A phenylalanine, flanked by a mix of oily and charged side chains, marks a site made mostly of strands on a LytR/AlgR family response regulator transcription factor from Shouchella. The target sequence may cover just one domain of that protein.

Target: MKIHVSKNRLFVIKRNQMVVISLNELLYIERIGSRSLIQTCTRMVEVNLSLKQISETLPNNFVRSHKSFIINKERIIEINTLNTNTVECVFEGDKSALLTKNNVDILFS

Starting minibinder, 66 residues: DRRRLRQRLRRLVRDFLGDDSDPDAFERLFRAAAALYRELLPDEGPDEAAIRRALMRMMRRARRAR

Predicted starting complex, target first:
């Protein structure tokens, strides 16, 4: 499985299929076990690539916010403190991802 | 014993929200939650994504209650 980014779209290239995801609709990517789950406004697409591999293909509005998350900082609606070092980033549809506070300055760059 | 599972999960979330916050704390919370599902609901094969979503909802509720 390979991924490619071109003209504001993420292409997930499988053996018999290509899934096309608009980067504008991509909210965050979450790592669960050996799977990476791409969360958009309307769907969730599983890929078997690491967050590091995926991050290397994405433009700079996508940031590695946490060990388990890449977020689209342009789609964040609300940011809430959870504990001393962890922040919740809220997206539309009550979807949320995590941000380590050491990384909060990335949201302003 | 779904009621007991929910009580135990709420305690794990509360501990996470009040802890010393190392980078692996959330992953430990997730693994502990998955273990509780296996212990208390062994006939259900919980999807890890569903467990993750349940934890995120519980964290949001616990935060708002403060």
């Amino acid at each position: 499985m390979k991924i490619h980014v071109s003209k504001n779209r993420l292409f997930v290239i499988k053996r018999n299929q290509m899934v096309v995801i608009s980067l504008n609709e991509l909210l965050y990517i979450e790592r669960i076990g050996s799977r990476s789950l791409i969360q958009t406004c309307t769907r969730m697409v599983e890929v078997n690539l690491s967050l590091k591999q995926i991050s290397e293909t994405l433009p700079n509005n996508f940031v590695r916010s946490h060990k388990s998350f890449i977020i689209n900082k342009e789609r964040i609606i609300e940011i809430n403190t959870l504990n001393t070092n962890t922040v919740e980033c809220v997206f539309e549809g009550d979807k949320s991802a995590l941000l380590t506070k050491n990384n909060v300055d990335i949201l302003f760059s | 014993d779904r009621r007991r599972l929910r009580q135990r999960l709420r305690r794990l979330v509360r501990d996470f929200l009040g802890d010393d916050s190392d980078p692996d704390a959330f992953e430990r919370l997730f693994r502990a939650a998955a273990a509780l599902y296996r212990e208390l609901l062994p006939d259900e094969g919980p999807d890890e994504a569903a467990i993750r979503r349940a934890l995120m909802r519980m964290m949001r509720r616990a935060r708002r209650a403060r």

Every structure and binding outcome here is computed, with nothing measured.

The starting design, our first incumbent, has three helices. The end of helix 1 meets target L82, N83 and T86, and helix 2 reaches target K67 and L98. Helix 3 runs from target E30 and I32 across to E88 and N80.

## Trial 1

M56->I is predicted to bind more weakly. The methionine in helix 3 lies against target S96, A97 and L98, while the shorter, branched isoleucine reaches only S96. Binder R63 also loses its salt bridge to target E88. Reduced coverage may be the cost in this setting, and M56 stays.

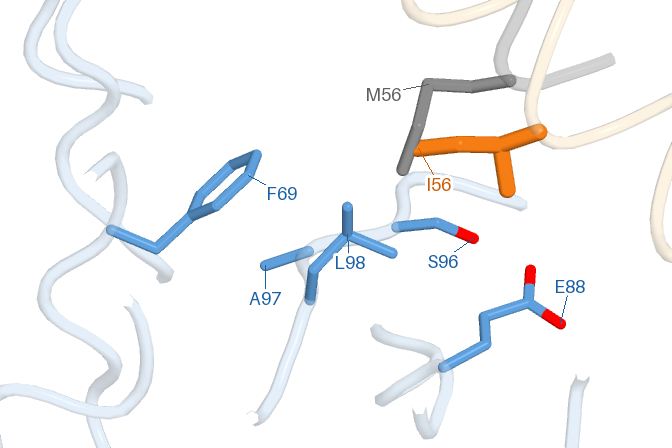
M56->I beside target S96, A97 and L98, with the old side chain gray, the new one orange and target residues blue. In every panel, a dashed line is a polar contact in that particular model; the text counts only contacts that most of the models share.

## Trial 2

With R63->A, predicted binding is tighter. Near the end of helix 3, alanine gives up the arginine's contact with target N80 and salt bridge to E88, and settles against L82. Binder R60 now packs on target E88 and pairs with D94, and binder F26 reaches target F69. A small side chain may let the helix seat better. This becomes the incumbent.

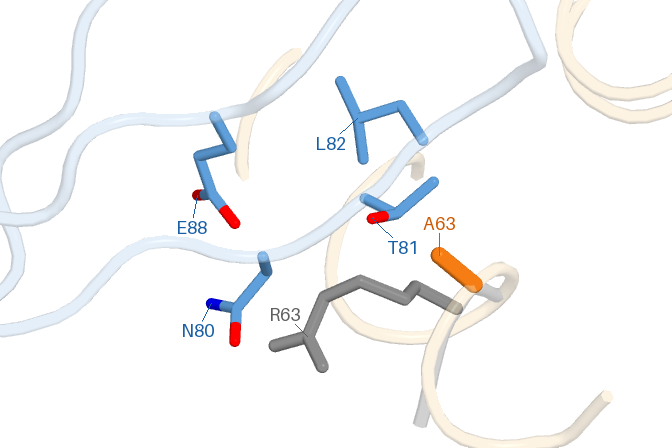
R63->A among target N80, L82 and E88.

## Trial 3

R52->Y is predicted to bind far more weakly. This helix 3 arginine pairs with target E30, hydrogen-bonds to the R31 backbone and rests on I32. Tyrosine keeps the last two and packs on E30 and F69, but cannot form the salt bridge. Binder F16 also loses its contacts. Added packing seems a poor substitute for the charge, so R52 remains.

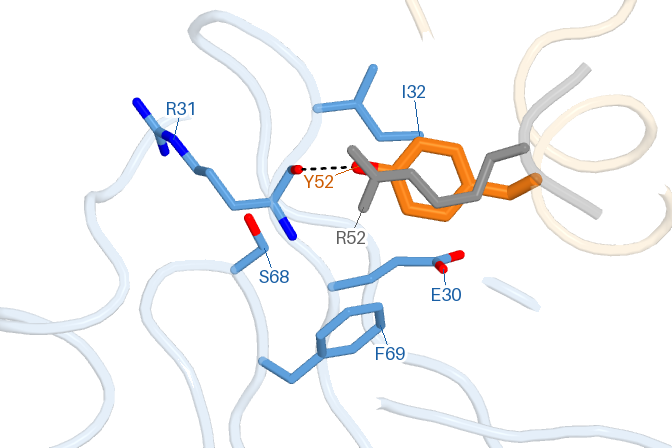
R52->Y near target E30, R31, I32 and F69.

## Trial 4

F26->Y + R60->K + R66->K gives much weaker predicted binding and is dropped. In helix 2, tyrosine keeps the contacts with target H66, F69 and L98 and adds S68. Lysine at 60 still pairs with target D94 but loses the E88 salt bridge. At the binder's tail, K66 loses a marginal touch on target L82. The missing bridge or a crowded tyrosine hydroxyl could be responsible, but neither is isolated.

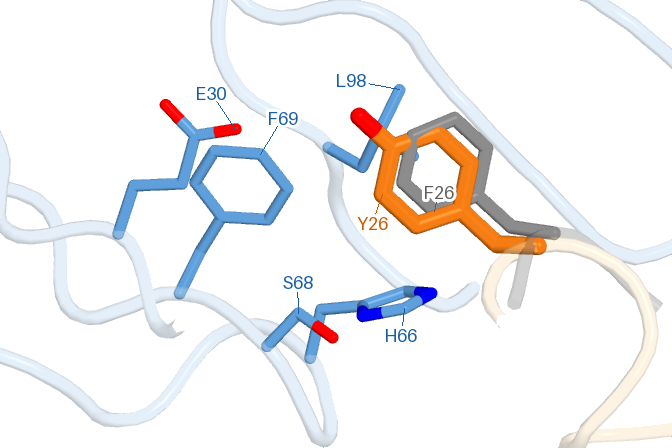
F26->Y beside target H66, S68, F69 and L98.

## Trial 5

F30->E + M56->A + R66->L is predicted to bind far more weakly, and the model cannot place it reliably. In the incumbent, F30 of helix 2 rests on target I32, M56 covers target S96 to L98, and R66 grazes target L82. Removing two large hydrophobic side chains may be too much, though new contacts cannot be read. The incumbent stands.

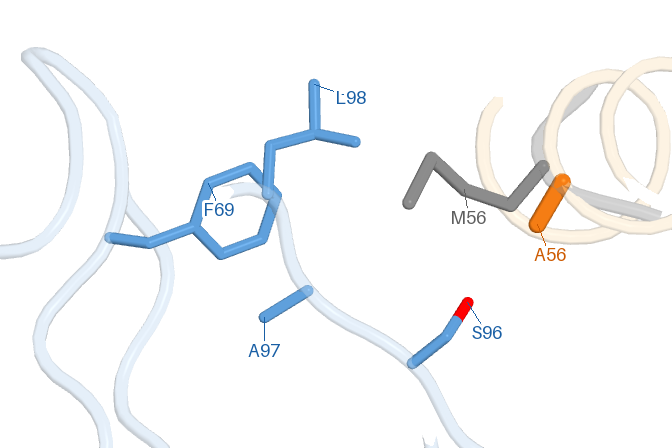
M56->A near target S96, A97 and L98, with the variant laid onto the earlier design's pose.

## Trial 6

For F16->V + D19->E + E27->Y, predicted binding is much weaker, again without a trustworthy placement. Binder F16, in helix 1, and D19, in the following loop, both make backbone hydrogen bonds with target N83, and F16 also packs on T86. Binder E27 in helix 2 only brushes target S68. Disturbing the end of helix 1 is one possible cause. None of the changes is kept.

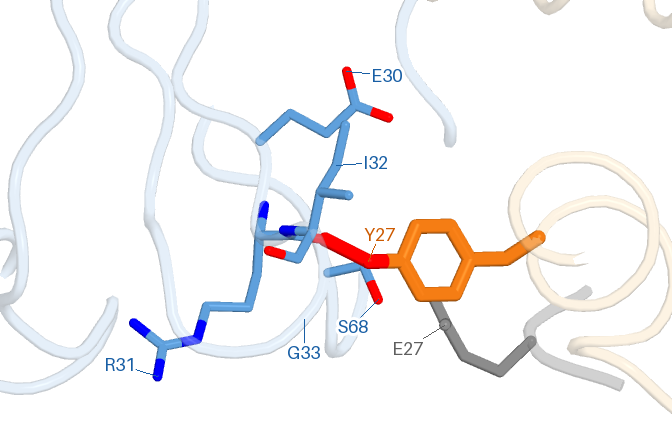
E27->Y near target I32, G33 and S68.

## Trial 7

R60->N is predicted to bind more weakly. From helix 3, arginine forms salt bridges with target E88 and D94. The short, neutral asparagine still touches and hydrogen-bonds to E88 but loses both charge pairs, and binder F26 slips off target F69. This acidic patch appears to prefer a long, positive side chain, and R60 stays.

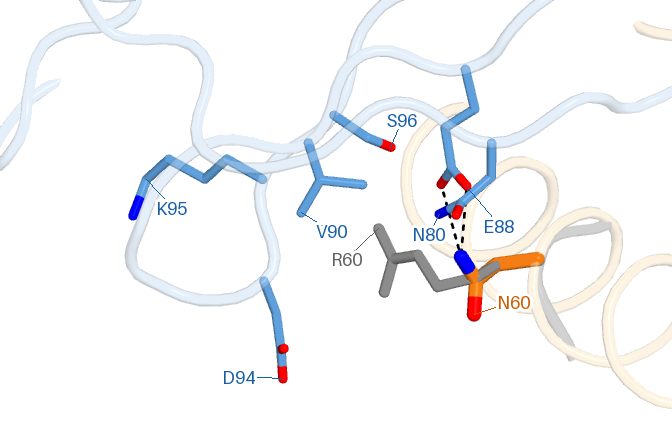
R60->N facing target E88 and D94.

## Trial 8

The reversal R52->E weakens predicted binding. Glutamate still rests on target I32, but it loses the R31 backbone bond and puts a negative charge next to E30. Both substitutions at 52 remove the salt bridge, which suggests that it matters. The contacts do not explain why tyrosine fares worse than a repelling charge. Arginine is retained.

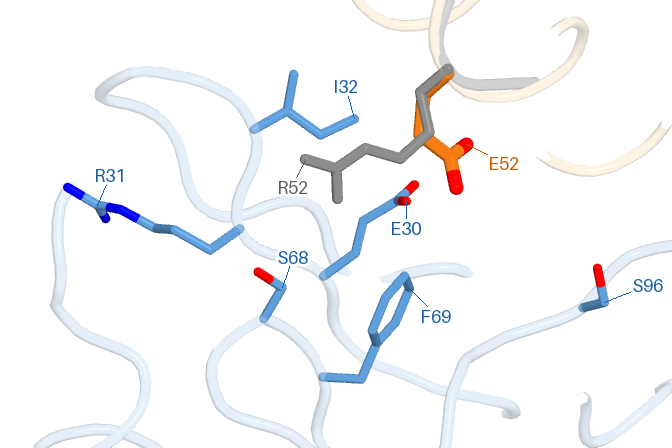
R52->E beside target E30, R31 and I32.

## Trial 9

F16->L is also predicted to bind more weakly. Leucine leaves target T86 and only skims N83. The backbone bonds from binder F16 and D19 to target N83 disappear, although binder L17 makes one instead. The ring may help position the end of helix 1, and it stays.

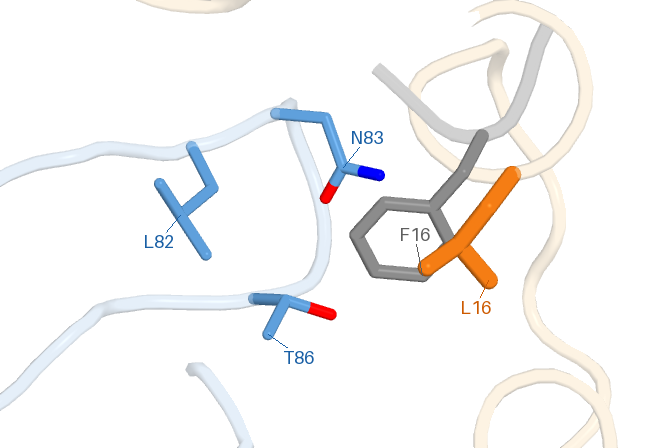
F16->L near target L82, N83 and T86.

## Trial 10

F30->Q is predicted to bind more tightly. Glutamine rests on target I32 as phenylalanine does, so that contact does not explain the gain. Elsewhere, binder E27 pairs with target K67, F26 adds target S68, and L17 bonds through its backbone to target N83. Binder F16 leaves target T86, and D19 loses its N83 bond. Helix 2 may sit better with a slimmer neighbour for I32. Q30 joins the incumbent.

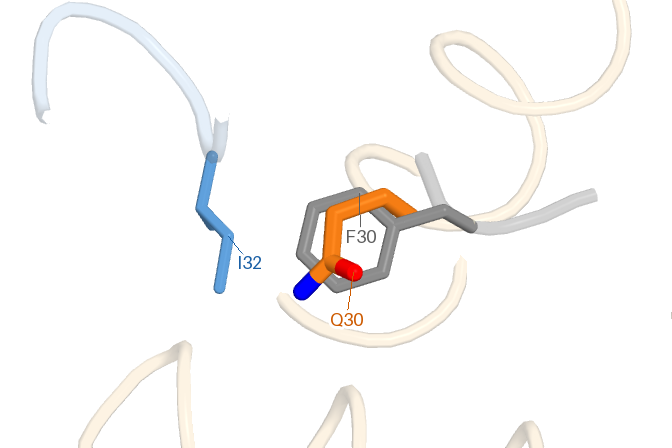
F30->Q against target I32.

## Trial 11

P23->E + R53->Q + M56->I tightens predicted binding. Loop position 23 barely reaches target K67 before or after. In helix 3, R53 only grazes target Y28 and Q39, whereas glutamine hydrogen-bonds to Y28 and the S96 backbone. I56 now packs on target E88, S96 and L98, a broader footing than in trial 1.

The new hydrogen bonds are a plausible source of the gain, but no change is isolated. Isoleucine loses on its own in the starting design, so it either depends on its surroundings or is carried by its partners. All three enter the incumbent.

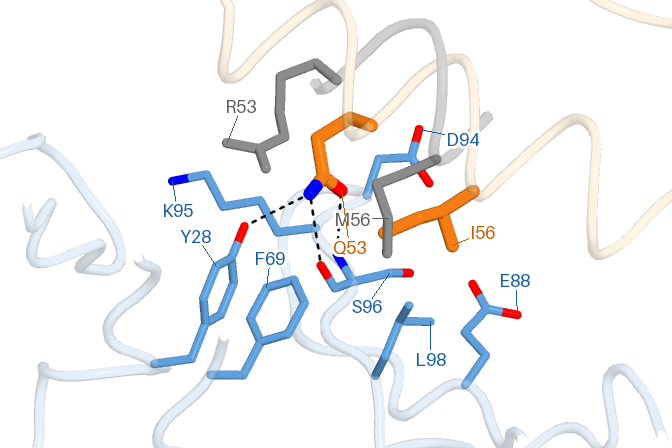
M56->I + R53->Q among target Y28, E88, S96 and L98.

## Trial 12

L9->I + L17->V + G18->R is predicted to bind more weakly. All three lie in helix 1, where positions 9 and 18 have no stable target contact in either form. L17 packs on target L82 and N83 and makes a backbone bond to N83, while valine hardly reaches either. Binder F26 also leaves target F69. Position 17 is the likeliest cause, and the set is discarded.

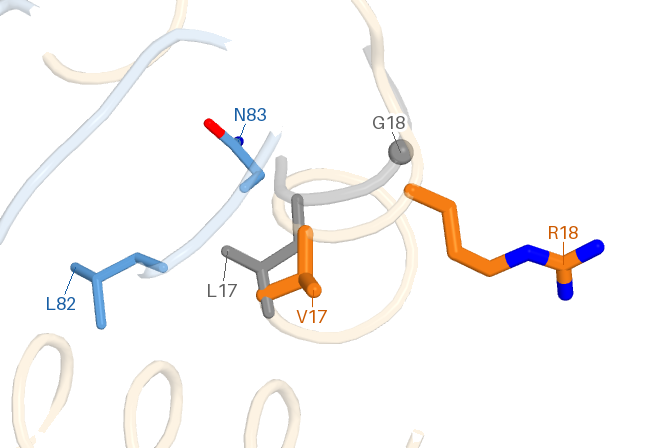
L17->V + G18->R near target L82 and N83.

## Trial 13

Alone, L17->V again gives weaker predicted binding. The same packing and backbone bond are lost, and binder F26 again parts from target F69. A new bond from binder D20 to the target T86 backbone does not compensate. Valine is hydrophobic but apparently too short, and its branching suits a helix less well. L17 remains.

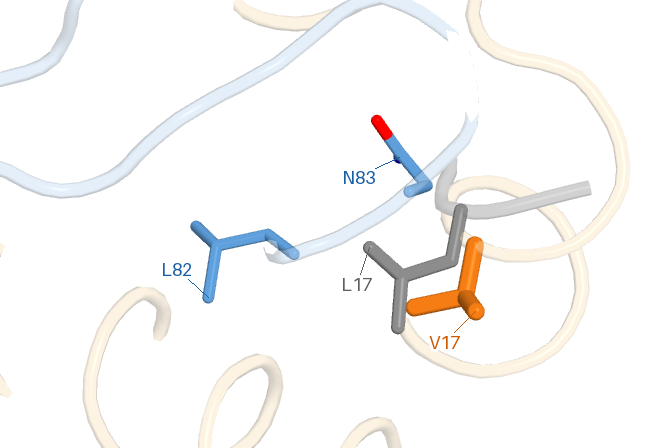
L17->V beside target L82 and N83.

## Trial 14

L9->I + L17->V + M58->A is predicted to bind more weakly than the incumbent. Neither position 9 nor position 58, in helix 3, holds a steady contact with the target. V17 once more falls short of target L82 and N83. Since valine alone costs predicted binding, this says little about its partners, and none is adopted.

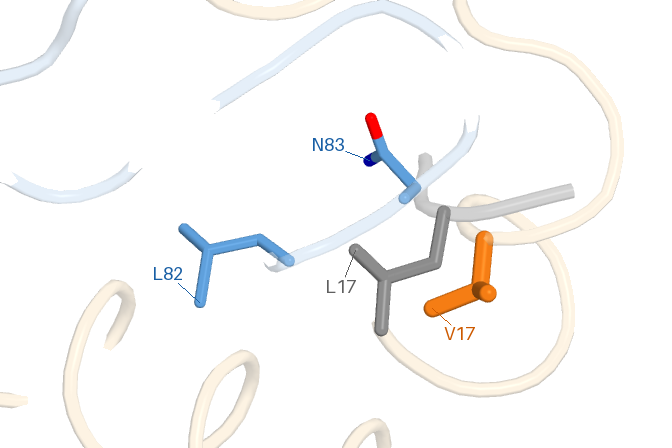
L17->V with target L82 and N83.

## Trial 15

With E48->K, the binder is predicted to hold more weakly. In the incumbent, this helix 3 glutamate packs on target I32 and forms a salt bridge with R35. Lysine keeps the packing but cannot pair with another positive charge. The lost bridge is the likely cost, so E48 stays.

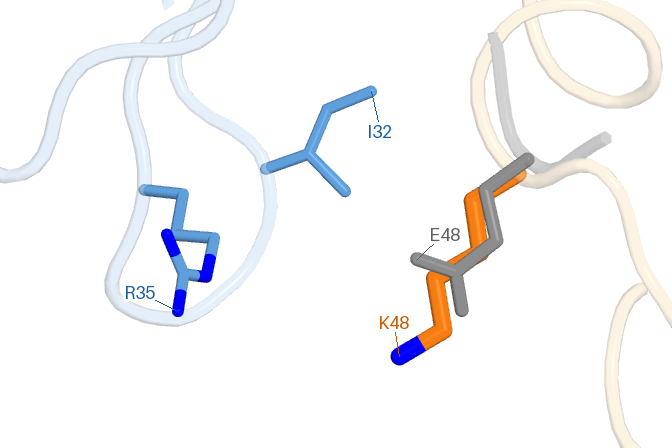
E48->K near target I32 and R35.

## Trial 16

E48->Y is predicted to bind far more weakly and is set aside. Tyrosine also keeps target I32 and loses R35, while binder A49 gains a contact with target M44. Both substitutions point to the value of an acid here. The contacts leave the larger penalty for tyrosine unexplained.

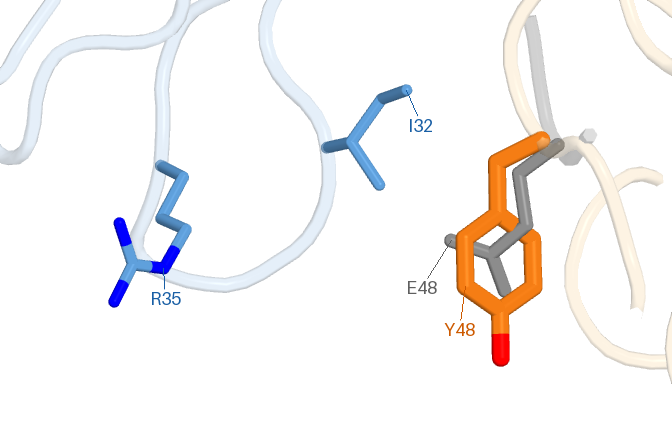
E48->Y near target I32 and R35.

## Trial 17

S21->G leaves predicted binding about the same. Either residue in this loop only brushes target N85, though neighbouring binder D20 stops packing on N85. The serine side chain seems to contribute little, and the incumbent is unchanged.

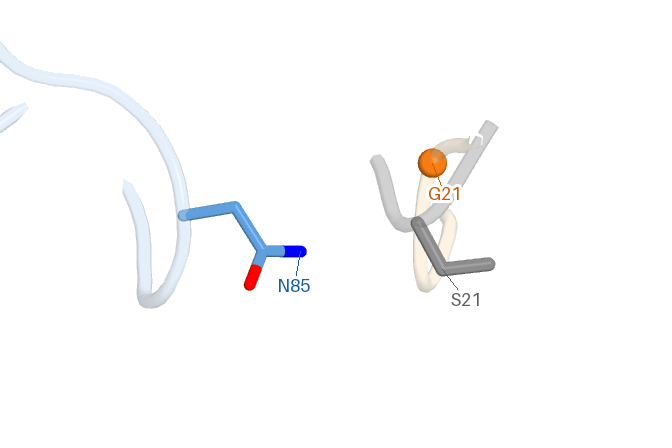
S21->G beside target N85.

## The final design

The best design comes from trial 11 and carries P23->E + F30->Q + R53->Q + M56->I + R63->A. It is predicted to bind far more tightly than the start, with a confidently modelled interface.

Final sequence: DRRRLRQRLRRLVRDFLGDDSDEDAFERLQRAAAALYRELLPDEGPDEAAIRQALIRMMRRAARAR

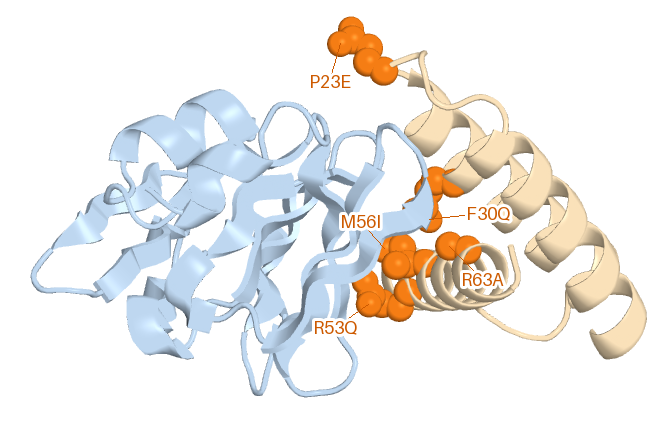
The final complex, with the target pale blue, the binder pale orange and side chains that differ from the start as orange spheres.

## What this target wants

The predictions favor matched charges along helix 3: glutamate at binder 48 for target R35, arginine at 52 for target E30, and arginine at 60 for target E88. They also favor hydrophobic contact with target L82, supplied by binder L17, M59 and a small alanine at 63. Phenylalanine is preferred to leucine at binder 16, and glutamine to phenylalanine at 30.

Other features belong to the best model but lack an isolated gain. Binder F26 lies against target H66, S68, F69 and L98, Q53 hydrogen-bonds to target Y28 and the S96 backbone, and I56 covers target E88, S96 and L98. Binder D20 bonds to target N83 and N85, and D24 pairs with target K67.

The predictions argue against reversing the charge at binder 48 or 52, and more strongly against tyrosine at either. They also disfavor shortening L17 to valine or replacing R60 with a short, neutral residue.